# Editing a minibinder against a Eubacteriales acyl-CoA thioester hydrolase

Target sequence: MAAITDCEHLVQYYETDQMGVVHHSNYIRWFEEARTQLFEELGLGYKGMEEMGIISPVVGLTAKYKTMAKYCDTVVIRAEITRYTGVRFDIKYTIFDKETEQVRCTGTSEHCFINREGKVISMQKEKPVEHARFDELVNGKKG

Starting binder, 71 residues: GDFEEELERFLREARRRAAEIRREALEEGDENFQVVFEQFRYTPRGVFRFQVIFDKDGNILEVDLSFRRIR

In silico complex, binder last:
Amino acid sequence: MAAITDCEHLVQYYETDQMGVVHHSNYIRWFEEARTQLFEELGLGYKGMEEMGIISPVVGLTAKYKTMAKYCDTVVIRAEITRYTGVRFDIKYTIFDKETEQVRCTGTSEHCFINREGKVISMQKEKPVEHARFDELVNGKKG
Amino acid sequence: GDFEEELERFLREARRRAAEIRREALEEGDENFQVVFEQFRYTPRGVFRFQVIFDKDGNILEVDLSFRRIR
């Protein structure tokens, strides 16, 4: 099981301007869609984590907008966890057209873990089973 | 005040990260792009959101600052 997913998204009319061009804010929303899918596939889905009192909010984000997606395009959002420490994780994103593979956007996001009180926590301490699995998925194959 | 210091710190970091991204984009031959840098600061009272968008030459196109109360 790898810490990467390809999330398909059919561009909707409401995501485009009058010229049929996607507004760049939607690329960031598509990052979230892919991130959500990735965690569900890893068995670390947000709903289950939230029920255990753990939230992983975004603390930072970068994006580079290259080319425009248009109405009726199907894009692929590739999301990969590139770093995990138990207190932070980072994700890299690439959005590309499904048919032509032309890159539309690249980006990164940085995340922490917090409890319901908003306090930053350590997954190793609070959820050792989930931590061990997360750590193995991201760091275990390096050594 | 402290808010002005936080904005200045944010913009300094944003310029640094955006310059790094721009340098890499130019090395890859990208000619037309924009760069977004965004940070969230979580406090007991709410969430501050800082966002800036740069053009390919490093000029600021937009700056957005907001606060959303959690409680």

All structures and binding effects here are computational inferences rather than observations.

## 1. A25S, Q34M

With A25S and Q34M, the modelled complex seemed just as tightly bound as the starting design, which remained the reference. On the binder's helix, S25 replaced packing against target K64 with a hydrogen bond. On its strand, M34 kept the backbone hydrogen bond to target Y65 and added packing against Y65 and H24. Binder I21, meanwhile, lost target T62.

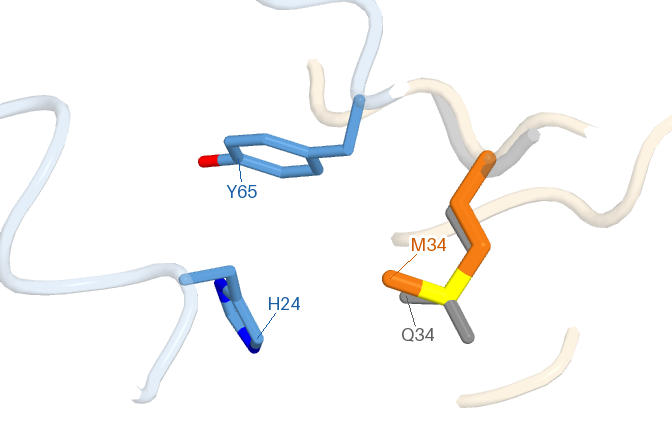
Q34M beside target H24 and Y65, with the old side chain gray, the new one orange and target residues blue. Here and below, any dashes link polar atoms that lie close in one sampled model; the discussion ignores those that don't recur across predictions.

## 2. A25M, D30T, E38D

This mutant was predicted to reduce affinity sharply. M25 reached target K64 and K66, but neutral T30 gave up the binder loop's salt bridges to both lysines. The shorter D38 kept its backbone bond to target L61 but stopped packing there. Either loss could have outweighed the methionine's new contact.

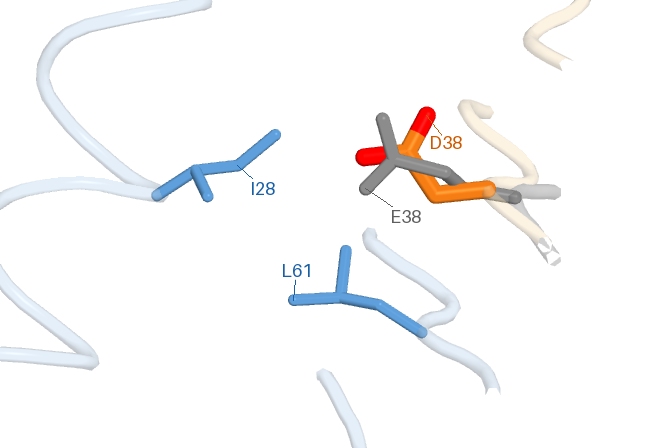
E38D with target I28 and L61.

## 3. I21Y, A25Y, R71Q

From what the model said, these edits likely diminished binding greatly. Y21 hydrogen-bonded to target T62 but left K64, and although Y25 packed against that lysine, binder E28 lost its salt bridge to it. Two large rings may have crowded the helix against the target. Position 71 made no lasting contact either way.

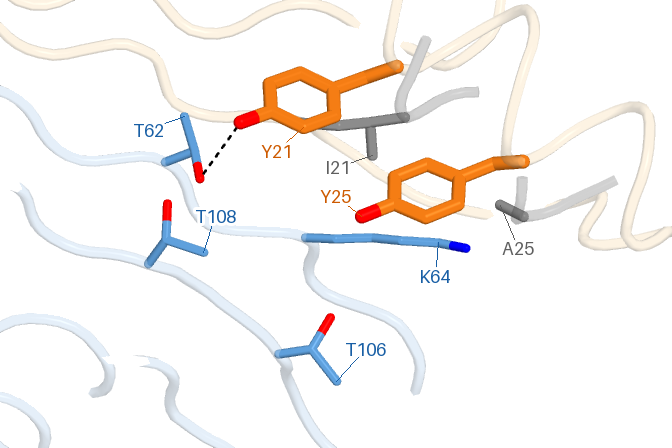
I21Y and A25Y with target T62, K64, T106 and T108.

## 4. L26A, E38I, Q39R

With these edits, the predicted complex seemed more tightly bound, and the mutant became the reference. I38 kept the backbone bond and packing with target L61, plausibly suiting that nonpolar neighbor better than glutamate had. Where Q39 had only grazed the target, R39 lay against G60 and formed a salt bridge with E110. Position 26 stayed clear of the interface. No single edit could be credited, and all three were carried forward.

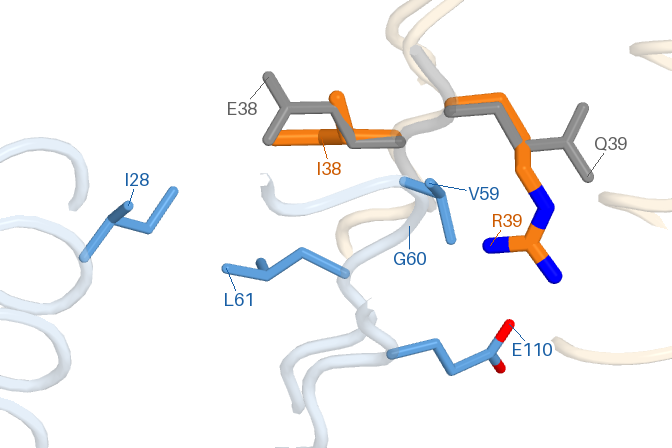
E38I and Q39R with target I28, V59, G60, L61 and E110.

## 5. F37Y, F40L

Compared with the new reference, F37Y and F40L were predicted to preserve affinity, and were not kept. Y37 settled against target T62, which F37 had only brushed. L40 lost side-chain contact with target V59 but retained the backbone bond and the packing on V58, suggesting that a ring was not essential there.

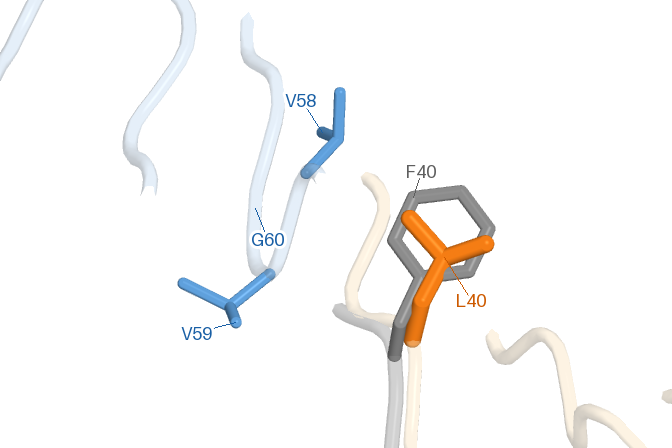
F40L with target V58, V59 and G60.

## 6. F33M, V35P, V36I

According to the model, this mutant likely weakened binding severely. M33 held target K64 but lost K66, P35 gained contact with K64, and I36 reproduced the valine's contacts. However, binder Q34 lost its backbone bond to target Y65, and binder D30 its salt bridge to K64. Proline has a constrained backbone and no amide hydrogen, so it may have distorted the strand pairing.

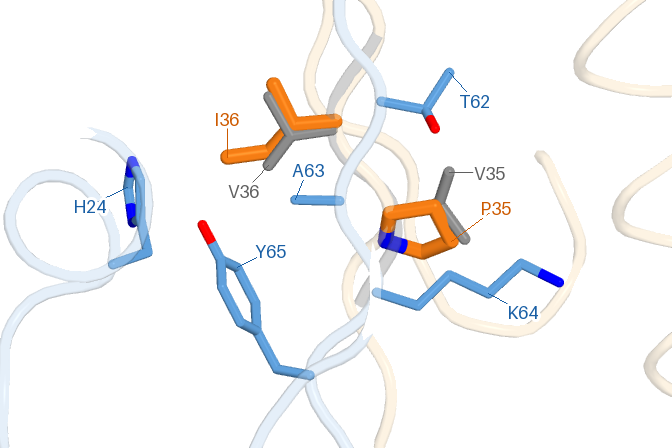
V36I and V35P with target H24, T62, A63, K64 and Y65.

## 7. A25V, D30E, R39K

With these edits, the computed complex seemed as tightly bound as before, and the reference stood. V25 had no stable target contact. E30 maintained the salt bridges to target K64 and K66, while K39 maintained the one to E110 but no longer lay against G60. Conserving the charges apparently sufficed here.

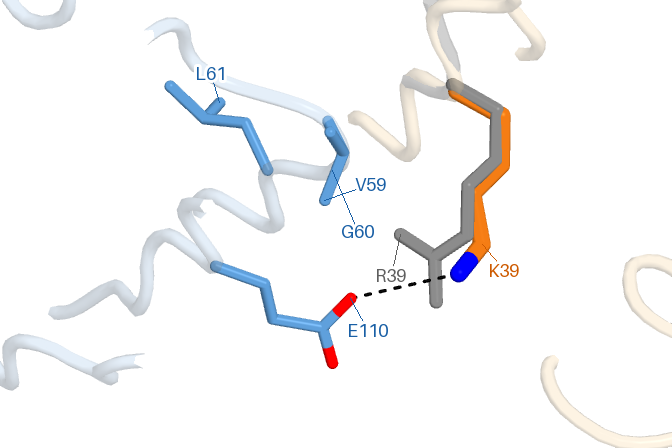
R39K with target V59, G60, L61 and E110.

## 8. I38V, R39E, Y42H

Relative to the reference, this mutant was predicted to lose much affinity. V38 still engaged target L61, but E39 lost the salt bridge and put a negative charge near target E110, which may have repelled it. H42 kept contact with target P57 while losing the tyrosine's packing and hydrogen bond with V58.

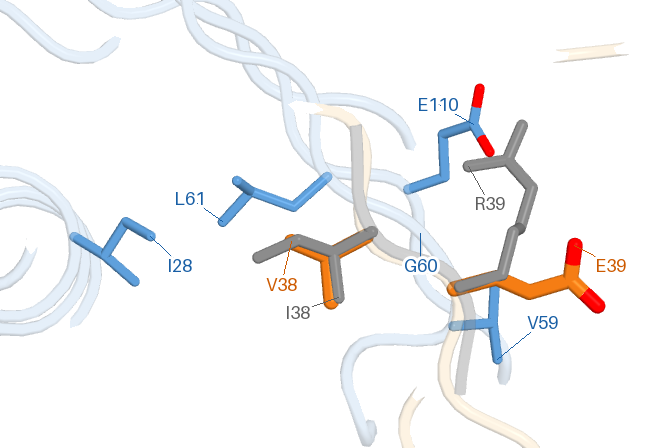
I38V and R39E with target I28, V59, G60, L61 and E110.

## 9. Q34L, V36F, R39K

The model indicated that these edits likely diminished binding by a wide margin. L34 added packing on target Y65, and F36 spread across H24, A63 and Y65. This time K39 failed to bridge to target E110. That loss, or a ring too bulky for position 36, might explain why extra packing did not pay.

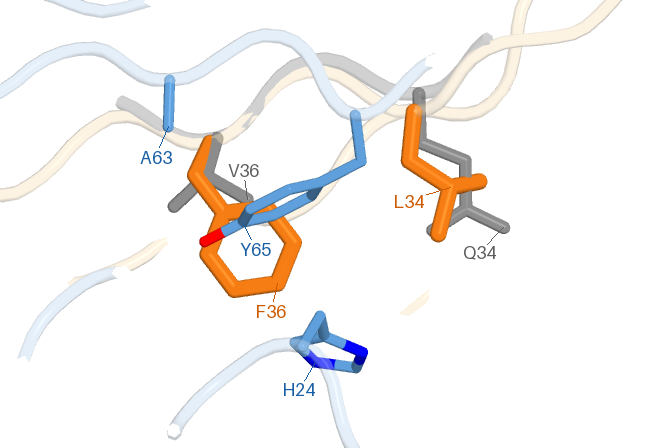
V36F and Q34L with target H24, A63 and Y65.

## 10. Q34M, V36F, I38W

With these edits, the modelled complex seemed more loosely bound. M34 packed against target Y65, F36 reached H24, and W38 extended beyond L61 to I28, T62 and A63. The backbone bonds survived, so the contacts did not explain the decline, although V36F had now appeared in two losing mutants.

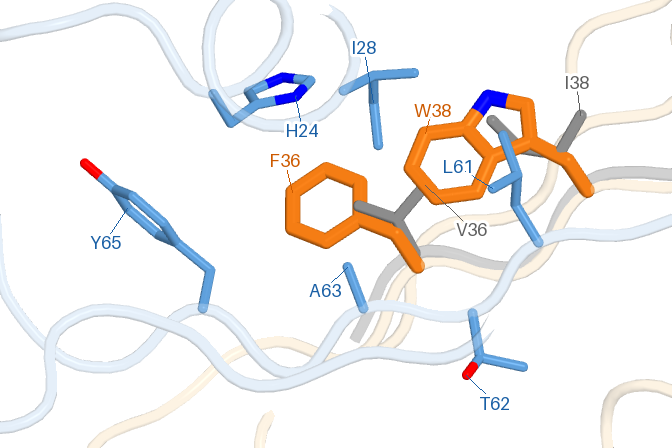
I38W and V36F with target H24, I28, L61, T62, A63 and Y65.

## 11. D30E, Q34F, F40Q

This mutant was expected to match the reference in affinity, and did not replace it. E30 again bridged to both target lysines, and F34 added packing against target H24 and Y65. Q40 exchanged packing on target V58 for a hydrogen bond to its backbone, so a polar side chain seemed tolerable there.

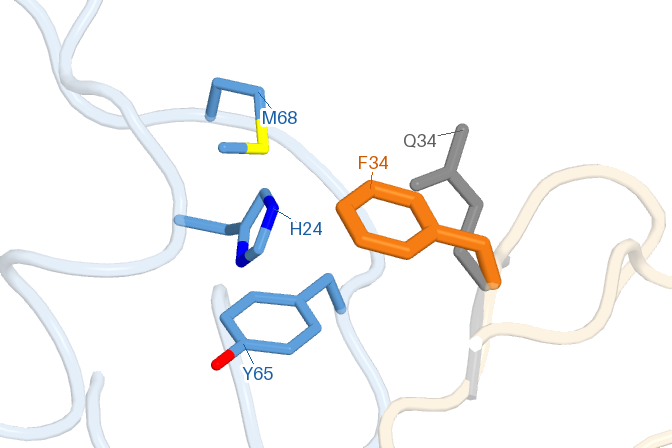
Q34F with target H24, Y65 and M68.

## 12. D30E, F33I

From the model's output, D30E and F33I likely diminished binding. E30 preserved the aspartate's contacts, whereas I33 touched only target K64, where the phenylalanine had also covered K66. Because D30E had been tolerated twice, the loss of the ring, which can lie along lysine's hydrocarbon stem, was the likelier cause.

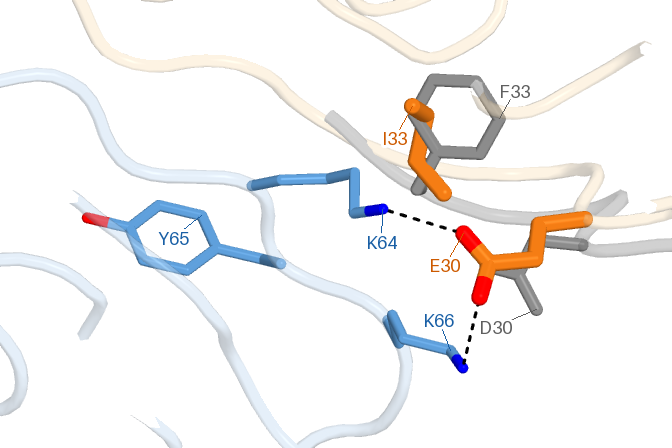
D30E and F33I with target K64, Y65 and K66.

## 13. I21M, D30Q

With I21M and D30Q, the predicted complex seemed much more loosely bound. M21 added target T62 to its contact with K64. Q30 still rested on target K66 but formed neither salt bridge, and a new one from binder E28 to K66 apparently did not compensate. As with T30, the result suggested that this position needed its negative charge.

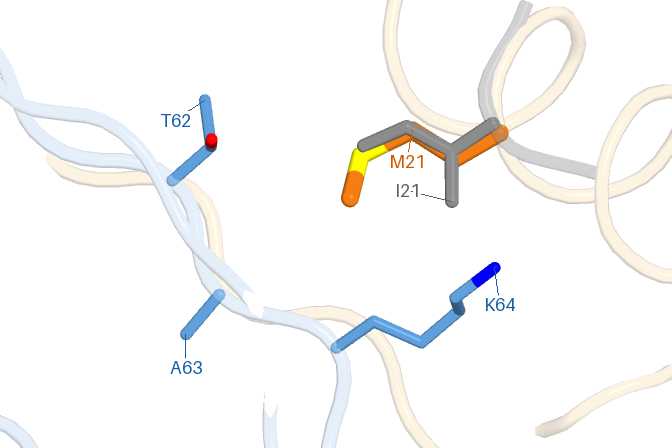
I21M with target T62, A63 and K64.

## 14. I38V, R39N

Against the reference, I38V and R39N were predicted to reduce affinity. V38 kept its contacts with target L61, but N39 lost the G60 packing and the E110 salt bridge, although binder R17 picked up the latter. The drop was milder than in mutant 8, consistent with a cost there from the reversed charge, from Y42H or from both.

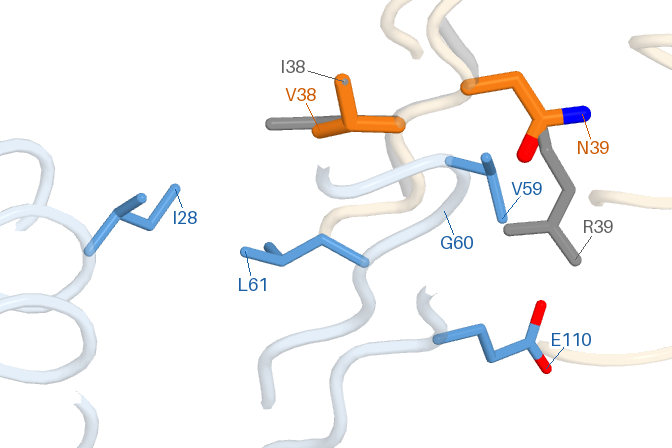
I38V and R39N with target I28, V59, G60, L61 and E110.

## 15. A25S, Q34M

By the model's account, this pair likely had no effect on binding when tried on the current reference, and was set aside. As in mutant 1, S25 hydrogen-bonded to target K64 and M34 packed against H24 and Y65. The added contacts were reproducible, yet brought no evident advantage.

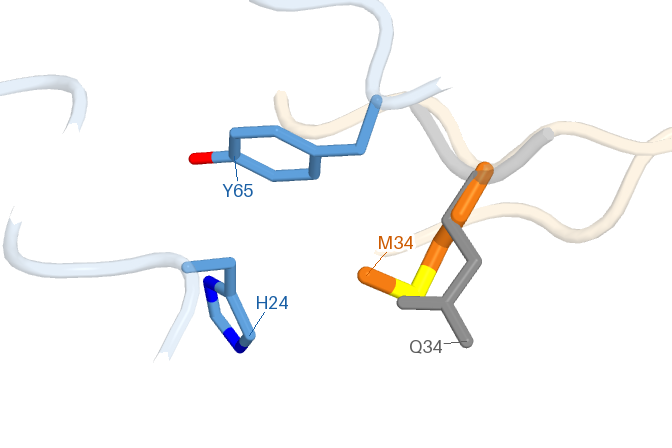
Q34M with target H24 and Y65.

## 16. V35L, F40Y, Y42R

With these edits, the computed complex seemed about as tightly bound, leaving the reference unchanged. L35 gained packing on target K64, and Y40 reproduced the phenylalanine's contacts. R42 left target P57 and V58 for I114, so the tyrosine's contacts appeared to be replaceable.

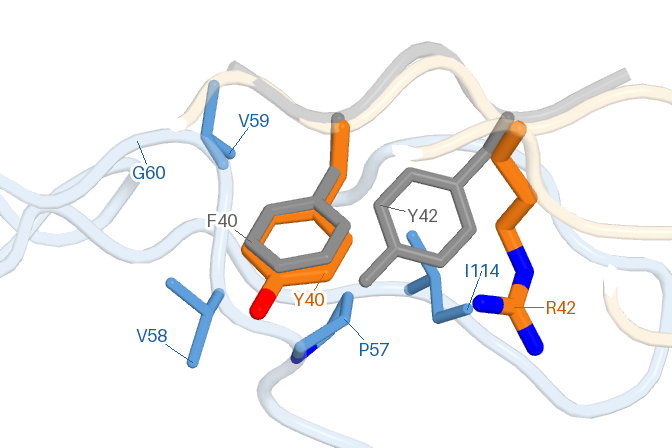
F40Y and Y42R with target P57, V58, V59, G60 and I114.

## 17. V35W, F37V, F40V

Compared with the reference, this mutant was predicted to bind far more weakly. W35 packed against target K64, while binder I21 lost that contact, perhaps displaced by the large ring. V37, like F37, scarcely met the target. V40 kept target V59, but neither it nor binder Y42 packed on V58 any longer.

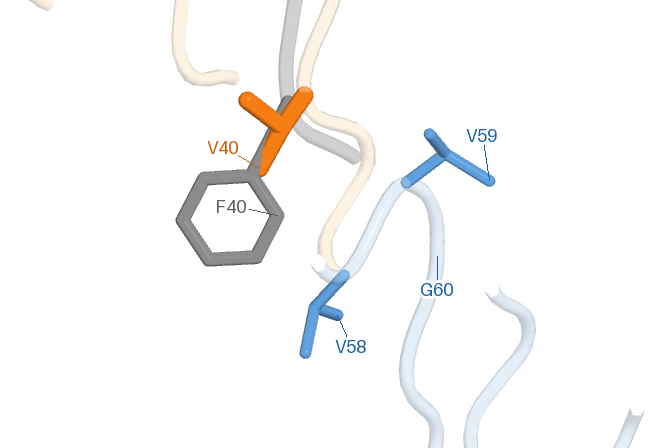
F40V with target V58, V59 and G60.

## 18. Q34M, V36E

From what the model said, Q34M and V36E likely enhanced binding, and the mutant became the reference. M34 again packed against target H24 and Y65. E36 retained the valine's backbone bond to target A63 and its packing on Y65, and added a hydrogen bond to Y65, whose hydroxyl suits a carboxylate. Since Q34M had twice been neutral alongside A25S, V36E was the likelier source of the gain, though it was never tested alone.

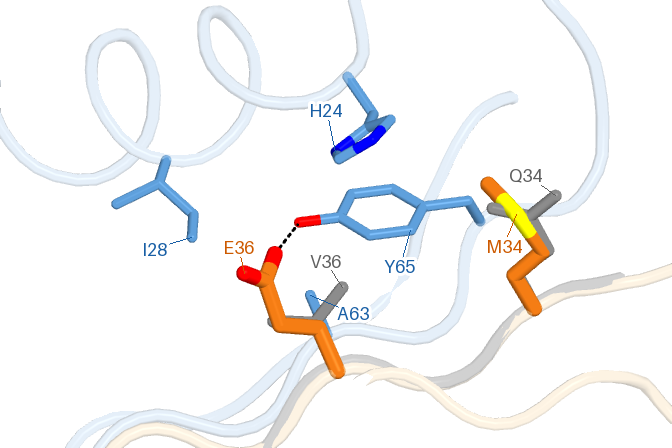
V36E and Q34M with target H24, I28, A63 and Y65.

## The final design and the target's preferences

Mutant 18 was the best overall. Carrying L26A, Q34M, V36E, I38I's predecessor replaced by isoleucine (E38I) and Q39R, it was predicted to bind far better than the start, with a confidently modelled interface.

Final binder: GDFEEELERFLREARRRAAEIRREAAEEGDENFMVEFIRFRYTPRGVFRFQVIFDKDGNILEVDLSFRRIR

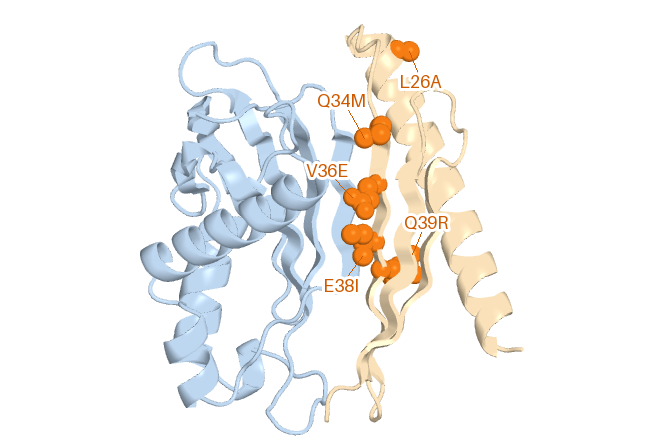
The final complex, with the target pale blue, the binder pale orange and side chains that differ from the start as orange spheres.

The predictions favored a binder strand whose positions 34, 36, 38 and 40 paired, backbone to backbone, with target Y65, A63, L61 and V59. Along it, they favored glutamate at 36 beside target Y65, accompanied by methionine at 34, and a medium-sized hydrophobic side chain at 38 against target L61. Position 40 accepted phenylalanine, tyrosine, leucine or glutamine, all of which reached target V58, and position 42 accepted tyrosine or arginine.

In the binder's loop, the predictions favored an acid at 30 for target K64 and K66, with phenylalanine at 33. They also favored arginine at 39, although binder R17 supplied the salt bridge to target E110 in the final model.

The edits to avoid, each seen only in combination, were a neutral residue at 30, an acidic or neutral one at 39, proline or tryptophan at 35, phenylalanine at 36, and bulky replacements at 21 and 25. Extra packing alone was an unreliable guide to predicted affinity.